Client: The target is a DUF7793 domain-containing protein from Saprospira.

Target sequence: MHTAVIFCDKIVSFVVYKQKNMNPKDEQVDLTAGQVSYLADRRLFSIVVAPTKISAVEAAEFKTTIRAMAKAQEQPIYALFDIRKIKGFSKDGRDYFAHDPKPMGRSAAILVGLGISRIVANFMLGMNKPPYPIKAFSNREKALDWLESQREKIDPDYS

Starting minibinder: SSKARKKYLKIADALDKGKKEEAVAYLDPEERDGFRELLKASEKNGGFSFLTIIIVVLYFILYNL

The two are predicted to dock like this:
């Protein structure tokens, strides 16, 4: 095999090997600042953010990992973001959002603490129309149910 | 899109500096009442870093995925 073919094979083998060995049904990637999972039975992405402050490096890792997993699964991105433990963003982490990539997400739920989900929801109702549906929850299962209902509306062929 | 991102980055920066009314002033009028509720909740639940988290997470999700 040529070096370029071996390098491509190693990258593809690494991704395929990680998927096969981590969970035959579900797939999970551990990152410095949290975890990205694909919930195969539900066809949803679940992101848990660790109790840390997110820099540009960690933000880039999340973005790259979510997009790579979605491409590998050949699935549109319907994702839950569990931010209950996050400690914040560094200035360069906030500035990372100044990038303007083409969005791939179809809908998102954010998981926040009990007692603040209604206040977050009220703020989100006052926001200008987001590019795709986003909603706050305090209950993980209700958030996942809502994401499935959004997929049934937006991508009925995947439902 | 560039305009919306700049607005919310300014809000996050003002909150980091403890400048609540400057953050409110960057919002459209219809956004302000809900935001003031968030401010009250964030003061009970760990200060302005909580609110900055919500703003930045929303923009990360909306404009980077």
């Amino acid at each position: 095999m040529h070096t370029a073919v071996i390098f491509c094979d190693k990258i593809v083998s690494f991704v395929v090997y990680k998927q096969k060995n981590m969970n035959p049904k579900d797939e999970q990637v551990d990152l410095t600042a949290g975890q990205v999972s694909y919930l195969a039975d539900r066809r949803l992405f679940s992101i848990v953010v660790a109790p840390t402050k997110i820099s540009a490096v960690e933000a880039a890792e999340f973005k790259t990992t979510i997009r790579a997993m979605a491409k590998a699964q050949e699935q549109p991105i319907y994702a839950l973001f569990d931010i209950r433990k996050i400690k914040g963003f560094s200035k360069d982490g906030r500035d990372y959002f100044a990038h303007d990539p083409k969005p791939m997400g179809r809908s998102a739920a954010i998981l926040v603490g009990l007692g603040i989900s209604r206040i977050v929801a009220n703020f989100m109702l006052g926001m200008n129309k987001p590019p795709y549906p986003i909603k706050a929850f305090s209950n993980r299962e209700k958030a996942l149910d809502w994401l499935e209902s959004q997929r049934e509306k937006i991508d009925p062929d995947y439902s | 899109s560039s305009k919306a991102r700049k607005k919310y980055l300014k809000i996050a920066d003002a909150l980091d500096k403890g400048k609540k009314e400057e953050a409110v002033a960057y919002l459209d009028p219809e956004e302000r009442d809900g935001f003031r509720e968030l401010l009250k909740a964030s003061e009970k639940n760990g200060g302005f870093s909580f609110l900055t988290i919500i703003i930045v997470v929303l923009y990360f999700i909306l404009y980077n995925l």

Consultant: All the structures and outcomes here are computed predictions, and none has been measured in the lab.

Client: The first design is F60R, in the binder's fourth helix, where Phe60 rests on target Phe97. How does its predicted binding compare with that of its parent, the starting design?

Consultant: It is predicted to bind worse. No reliable pose emerges, so there are no new contacts to read. Arginine probably suits this aromatic neighbour less well than phenylalanine does, since burying a charge is costly.

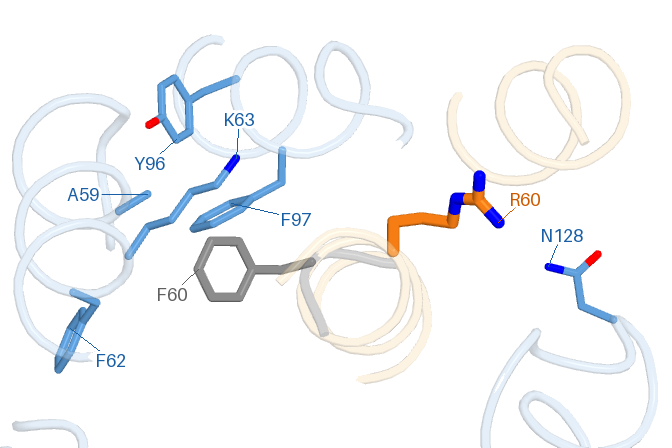
F60R near target Phe62, Tyr96 and Phe97, with the old side chain gray, the new one orange and target residues blue. Only one of the repeated predictions is pictured each time, with dashes for its possible hydrogen bonds; the text follows the consensus of the predictions, so the two can differ.

Client: In the same helix, Val56 touches target Phe89, Arg94 and Phe97, while Ile61 meets target Phe81, Tyr132 and Ile134. Is V56I with I61K bad news for binding?

Consultant: Yes, the prediction is bad news, and the binder cannot be placed with confidence. Lysine among hydrophobic side chains is the likelier cause, though the two mutations are not separated.

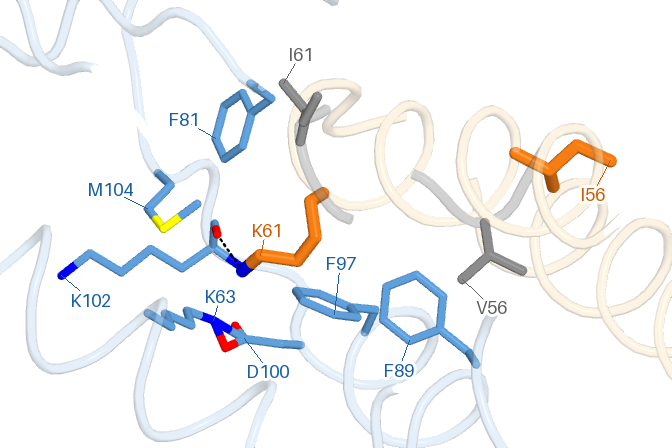
V56I and I61K near target Phe81, Phe89 and Phe97.

Client: Binder Val57 lies against target Ile83 and Phe89, and binder Phe60 against target Phe97. Is V57Y with F60Y predicted to improve on the parent?

Consultant: No, it is roughly equal. The pose shifts, taking Tyr57 to target Phe123 and Tyr60 to target Met127 and Pro130. The larger side chains seem to trade one hydrophobic patch for another.

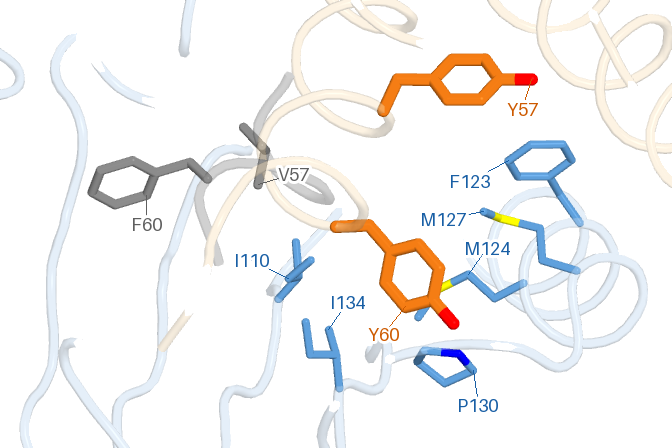
V57Y and F60Y near target Phe123, Met127 and Pro130, with the old binder laid onto the new pose.

Client: Leu38, in the binder's third helix, contacts target Ile119, Val120 and Phe123. Say whether L38V raises binding.

Consultant: It doesn't; predicted binding is flat. Val38 lets go of target Ile119 but keeps the others, so a shorter hydrophobic side chain appears sufficient.

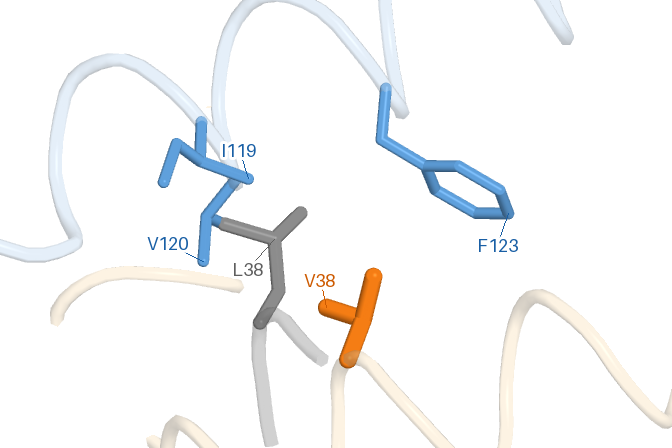
L38V beside target Ile119, Val120 and Phe123.

Client: Back in the fourth helix, Leu58 sits on target Phe123, Met124 and Met127. Following L58I, how does the binder compare with the parent?

Consultant: It is expected to bind comparably. Ile58 retains only target Met124, but new contacts elsewhere, such as binder Phe50 with target Val112, may compensate.

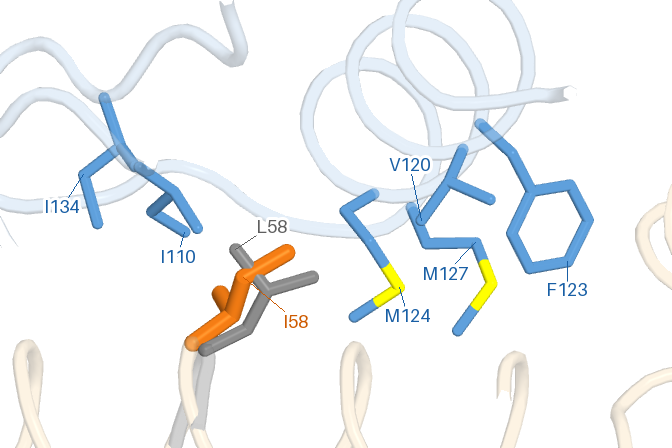
L58I beside target Phe123, Met124 and Met127.

Client: Gly34, in the binder's third helix, grazes target Phe123. Its terminal Leu65 touches target Ile66 and Phe81 and makes backbone hydrogen bonds with Met104 and Gly105. Is G34V with L65H bad news?

Consultant: No, the prediction is neither good nor bad. In a shifted pose, Val34 reaches target Asn122 and Phe123, while His65 moves to target Pro103 and Tyr132 without those backbone bonds. Gains and losses may cancel.

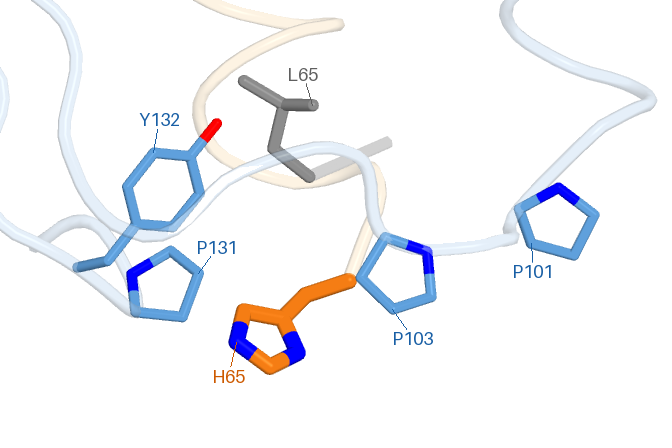
L65H near target Pro103 and Tyr132, with the old binder superimposed on the new pose.

Client: V57Q with F60R replaces the binder's valine on target Ile83 and Phe89 and its phenylalanine on target Phe97. Is that a predicted improvement?

Consultant: No, a large step backward, with no trustworthy pose. It fares worse than F60R alone, suggesting that polar glutamine is also a poor match for the hydrophobic surface valine covers.

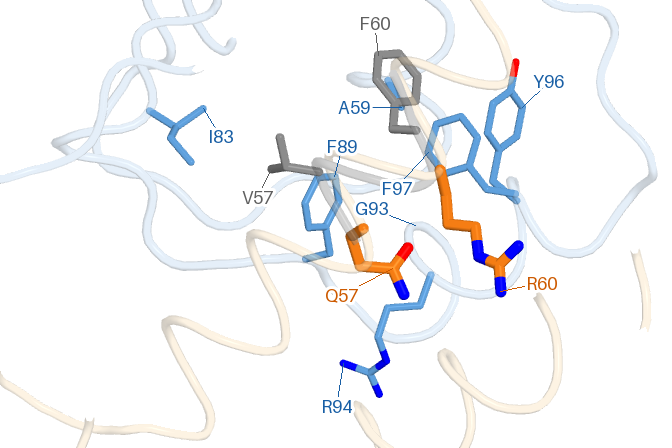
V57Q and F60R near target Ile83, Phe89 and Phe97.

Client: F60M with L65Y changes the binder's ring on target Phe97 and its leucine on target Ile66 and Phe81. Say whether that raises binding.

Consultant: It doesn't; modelled binding is flat, and the starting design remains the parent. Met60 touches target Phe89 and Phe97, apparently an adequate hydrophobic substitute. Tyr65 packs widely and hydrogen-bonds to the backbone of target Ile77 and Ser107, yet the added contacts bring no net gain.

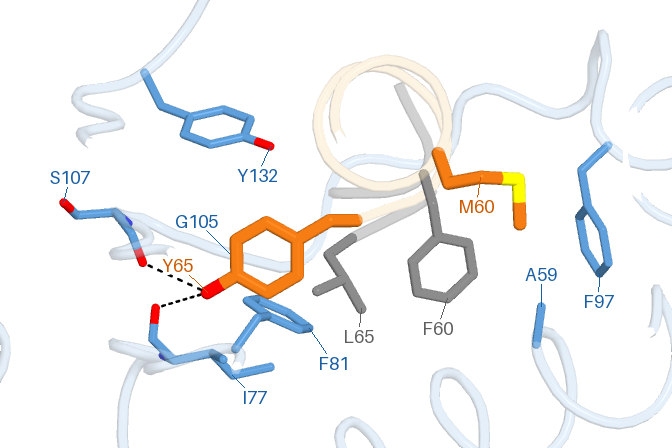
F60M and L65Y near target Ile77, Phe81, Phe97 and Ser107.

Client: Tyr8, in the binder's first helix, only brushes target Met127. Asn64, in its fourth, touches target Phe97 and Pro101, and its backbone hydrogen-bonds to target Arg67. How does Y8W with N64V compare with the parent?

Consultant: It is predicted to bind far better and becomes the parent. The pose shifts: Trp8 covers target Met124, Met127 and Asn128, and Val64 nestles among target Ala59, Phe62, Lys63, Ile66 and Phe81. A broader ring and a compact nonpolar side chain plausibly bury more hydrophobic surface, but neither mutation can be credited alone.

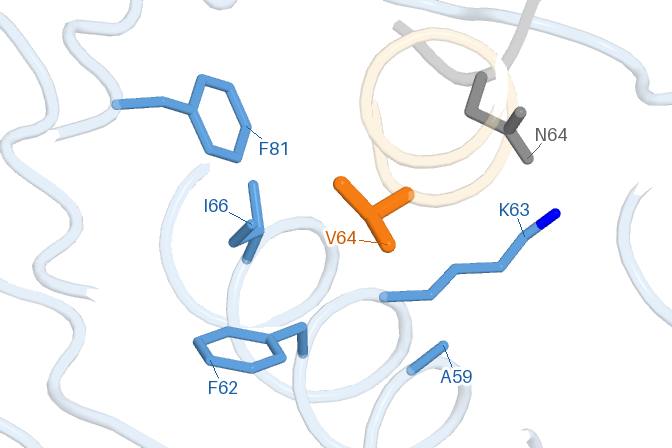
N64V among target Ala59, Phe62, Lys63, Ile66 and Phe81, with the old binder laid onto the new pose.

Client: In this parent's first helix, Arg5 forms a salt bridge with target Asp100 and hydrogen-bonds to the backbone of target Phe97 and His99. Is R5A bad news for binding?

Consultant: No, the prediction is good news, and R5A is carried forward. Ala5 hardly touches target Phe97 and Ala98, but binder Ser2 gains a hydrogen bond to the Ala98 backbone, and binder Leu58 reaches target Leu125. Removing the long side chain may let the helix settle, outweighing the lost polar contacts.

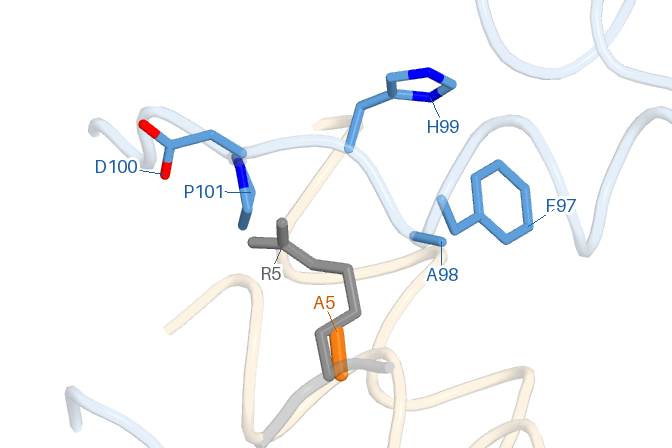
R5A beside target Phe97, Ala98, His99 and Asp100.

Client: A5L then replaces that alanine at the edge of target Phe97 and Ala98. Is it predicted to improve on the new parent?

Consultant: No, a step backward. Leu5 packs against both residues, but binder Ser2 loses its hydrogen bond. Like arginine, leucine may be too bulky to let the start of the helix approach.

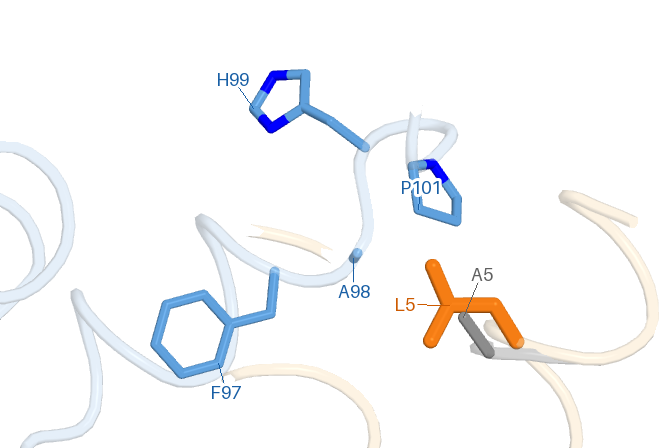
A5L beside target Phe97 and Ala98.

Client: Binder Leu65 now sits among target Ile66, Ile77, Ala79 and Phe81, with its backbone bonded to target Arg67, Met104 and Gly105. Say whether L65W raises binding.

Consultant: It doesn't; it sharply lowers predicted binding. Trp65 stays in the pocket but loses target Ile66 and the bonds to Arg67 and Gly105. Tyrosine is tolerated in an earlier pair on a different parent, so tryptophan may exceed the room this pose allows.

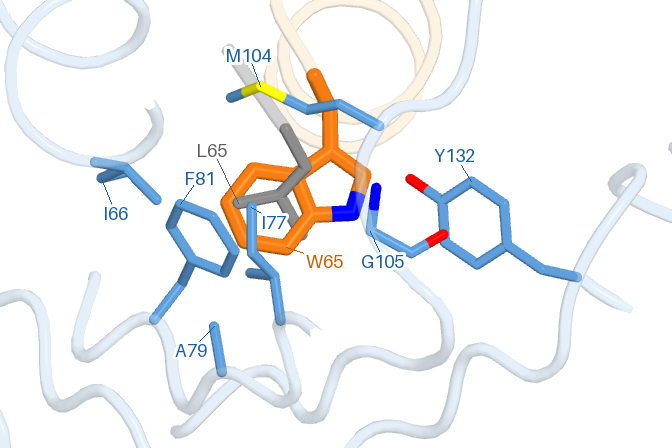
L65W among target Ile66, Ile77, Phe81 and Gly105.

Client: Ile54, in the binder's fourth helix, touches target Ile110, Ala121 and Met124. Following I54V, how does binding compare?

Consultant: It is predicted to be comparable, and the parent stays. Val54 keeps target Ala121 and Met124, so reaching Ile110 seems dispensable.

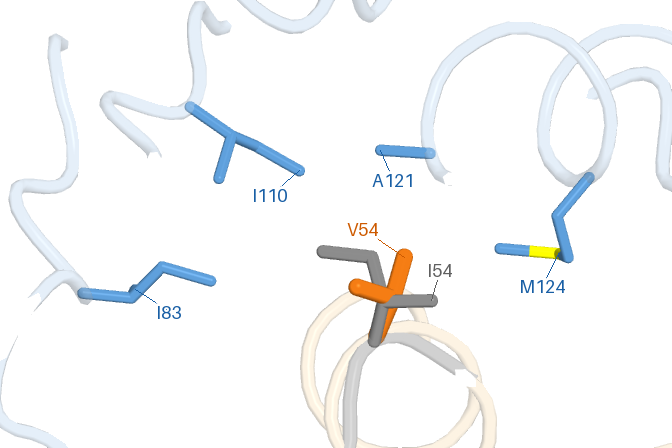
I54V near target Ile110, Ala121 and Met124.

Client: Leu9, in the binder's first helix, rests on target Phe97 and Ala98, and Tyr59, in its fourth, hydrogen-bonds to target Asn128. Is L9T with Y59L bad news?

Consultant: Yes, very bad news for predicted binding. Thr9 and Leu59 only skim the target, and binder Ser2 loses its bond too. Threonine offers less hydrophobic surface and leucine has no hydroxyl, so either or both could be responsible.

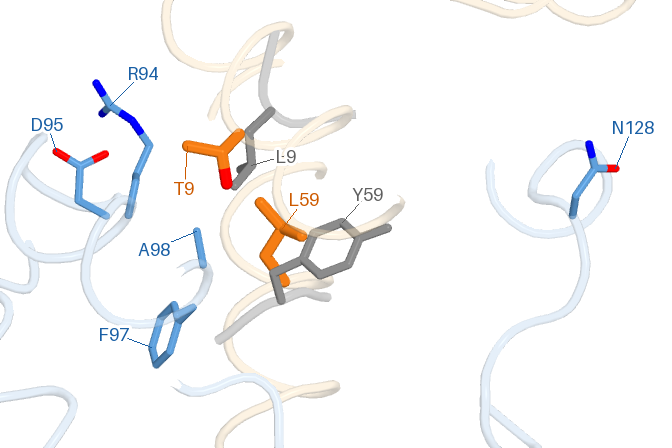
L9T and Y59L near target Phe97, Ala98 and Asn128.

Client: Y59W also replaces the tyrosine bonded to target Asn128. It comes with F60Y, whose phenylalanine now lies among target Ala59, Phe62, Phe81, Phe89 and Phe97. Is the pair a predicted improvement?

Consultant: No, a step backward. Trp59 loses the hydrogen bond and makes little contact, while Tyr60 keeps the same neighbours. The cost may come from that lost bond, or from placing a hydroxyl in a nonpolar cluster.

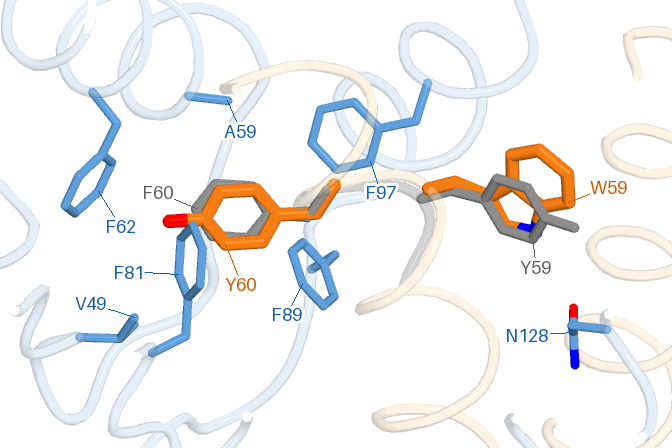
Y59W and F60Y near target Phe62, Phe81, Phe89, Phe97 and Asn128.

Client: Binder Ile61 contacts target Phe81 and Ile110 in this parent. Say whether I61F raises binding.

Consultant: It doesn't; computed binding falls steeply. Phe61 reaches target Ile77, Ala79 and Gly105, which surround binder Leu65 in the parent, and binder Phe60 loses target Phe89. The ring probably disturbs how its neighbours fit, despite touching more of the target itself.

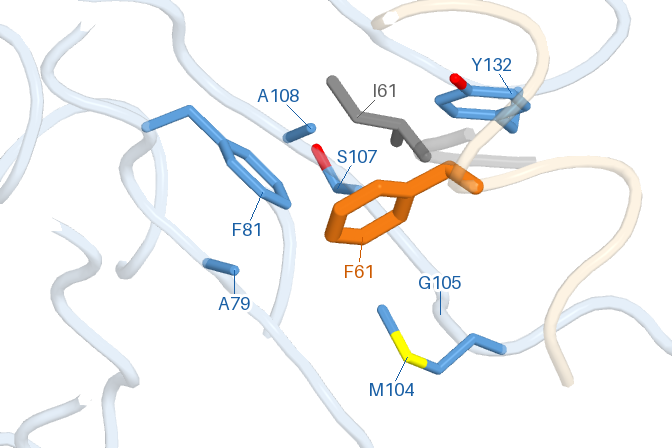
I61F near target Ala79, Phe81, Gly105 and Tyr132, with the old binder superimposed on the new pose.

Client: V57R replaces the valine on target Ile83 and Phe89, and L65I the leucine among target Ile66, Ile77, Ala79 and Phe81. With both, how does the binder compare with the parent?

Consultant: It is predicted to bind far worse. Arg57 hydrogen-bonds to the backbone of target Ile83 but leaves Phe89, and Ile65 loses target Ala79 and the Arg67 bond. Charge on a hydrophobic patch is a plausible cause, though isoleucine's different branching may contribute.

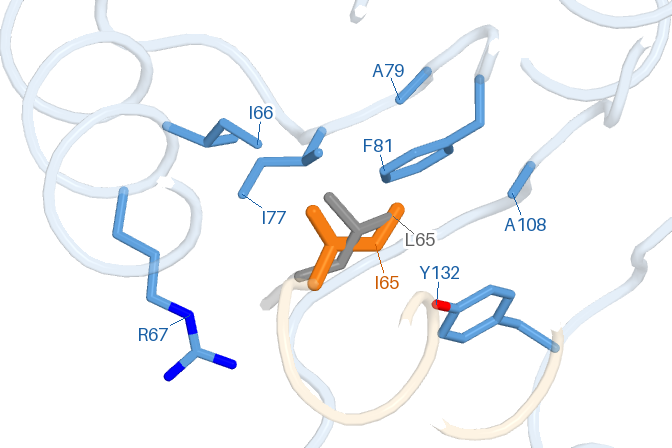
L65I among target Ile66, Arg67, Ile77, Ala79 and Phe81.

Client: Binder Val64 is surrounded by target Ala59, Phe62, Lys63, Ile66 and Phe81. Is V64Y bad news for binding?

Consultant: Yes, the predicted loss is large. Tyr64 points instead toward target Tyr96, Phe97 and His99, hydrogen-bonding to their backbone, and binder Phe60 loses target Phe62 and Phe89. Tyrosine seems too large for valine's niche, and its new bonds don't make up the difference.

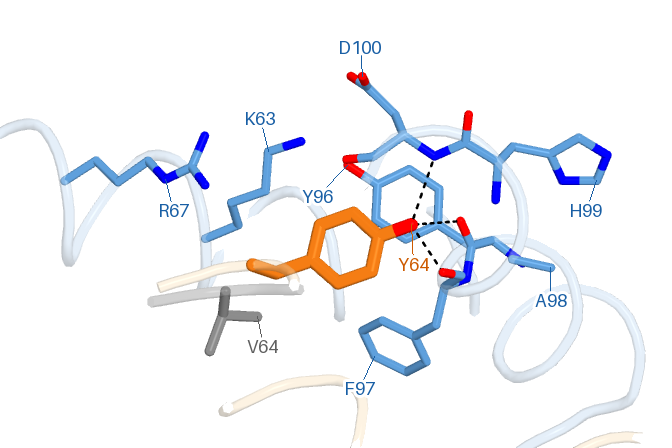
V64Y near target Lys63, Tyr96, Phe97 and His99.

Client: Which design is best overall?

Consultant: The one carrying R5A, Y8W and N64V, which is predicted to bind far better than the start and has a confidently modelled interface.

Final sequence: SSKAAKKWLKIADALDKGKKEEAVAYLDPEERDGFRELLKASEKNGGFSFLTIIIVVLYFILYVL

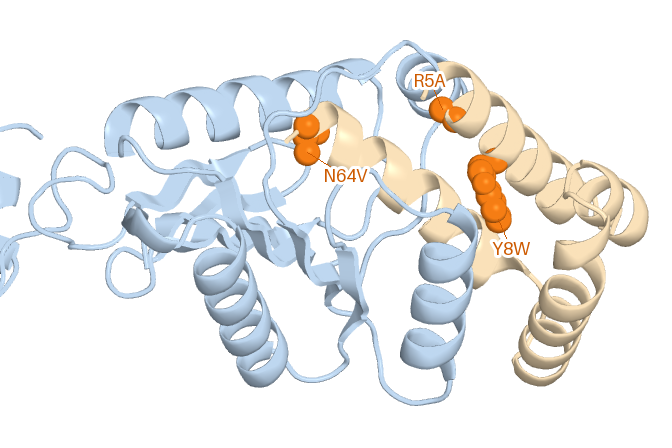
The whole final complex, with the target pale blue, the binder pale orange and the side chains changed by R5A, Y8W and N64V as orange spheres.

Client: What does this target want from a binder?

Consultant: The predictions favor a hydrophobic fourth helix with side chains sized to fit. Binder Val56, Val57 and Phe60 cover the patch around target Phe89 and Phe97. Binder Ile61, Val64 and Leu65 gather around target Phe81, where modest aliphatic side chains do well and the backbone of Leu65 can bond to target Arg67, Met104 and Gly105.

In the binder's first helix, they favor a small residue at position 5, which seems to let Ser2 reach the target backbone. Paired mutations also point, less certainly, to Trp8 over target Met124 and Met127, Leu9 on target Phe97 and Ala98, and Tyr59 bonded to target Asn128. Binder positions 38, 54 and 58 each tolerate a conservative hydrophobic swap.

They disfavor charge at binder position 60 and probably at 57 and 61, as well as phenylalanine at 61, tyrosine at 64 and tryptophan at 65. Extra contacts from a large ring appear to be worth little when they unseat the residues around it.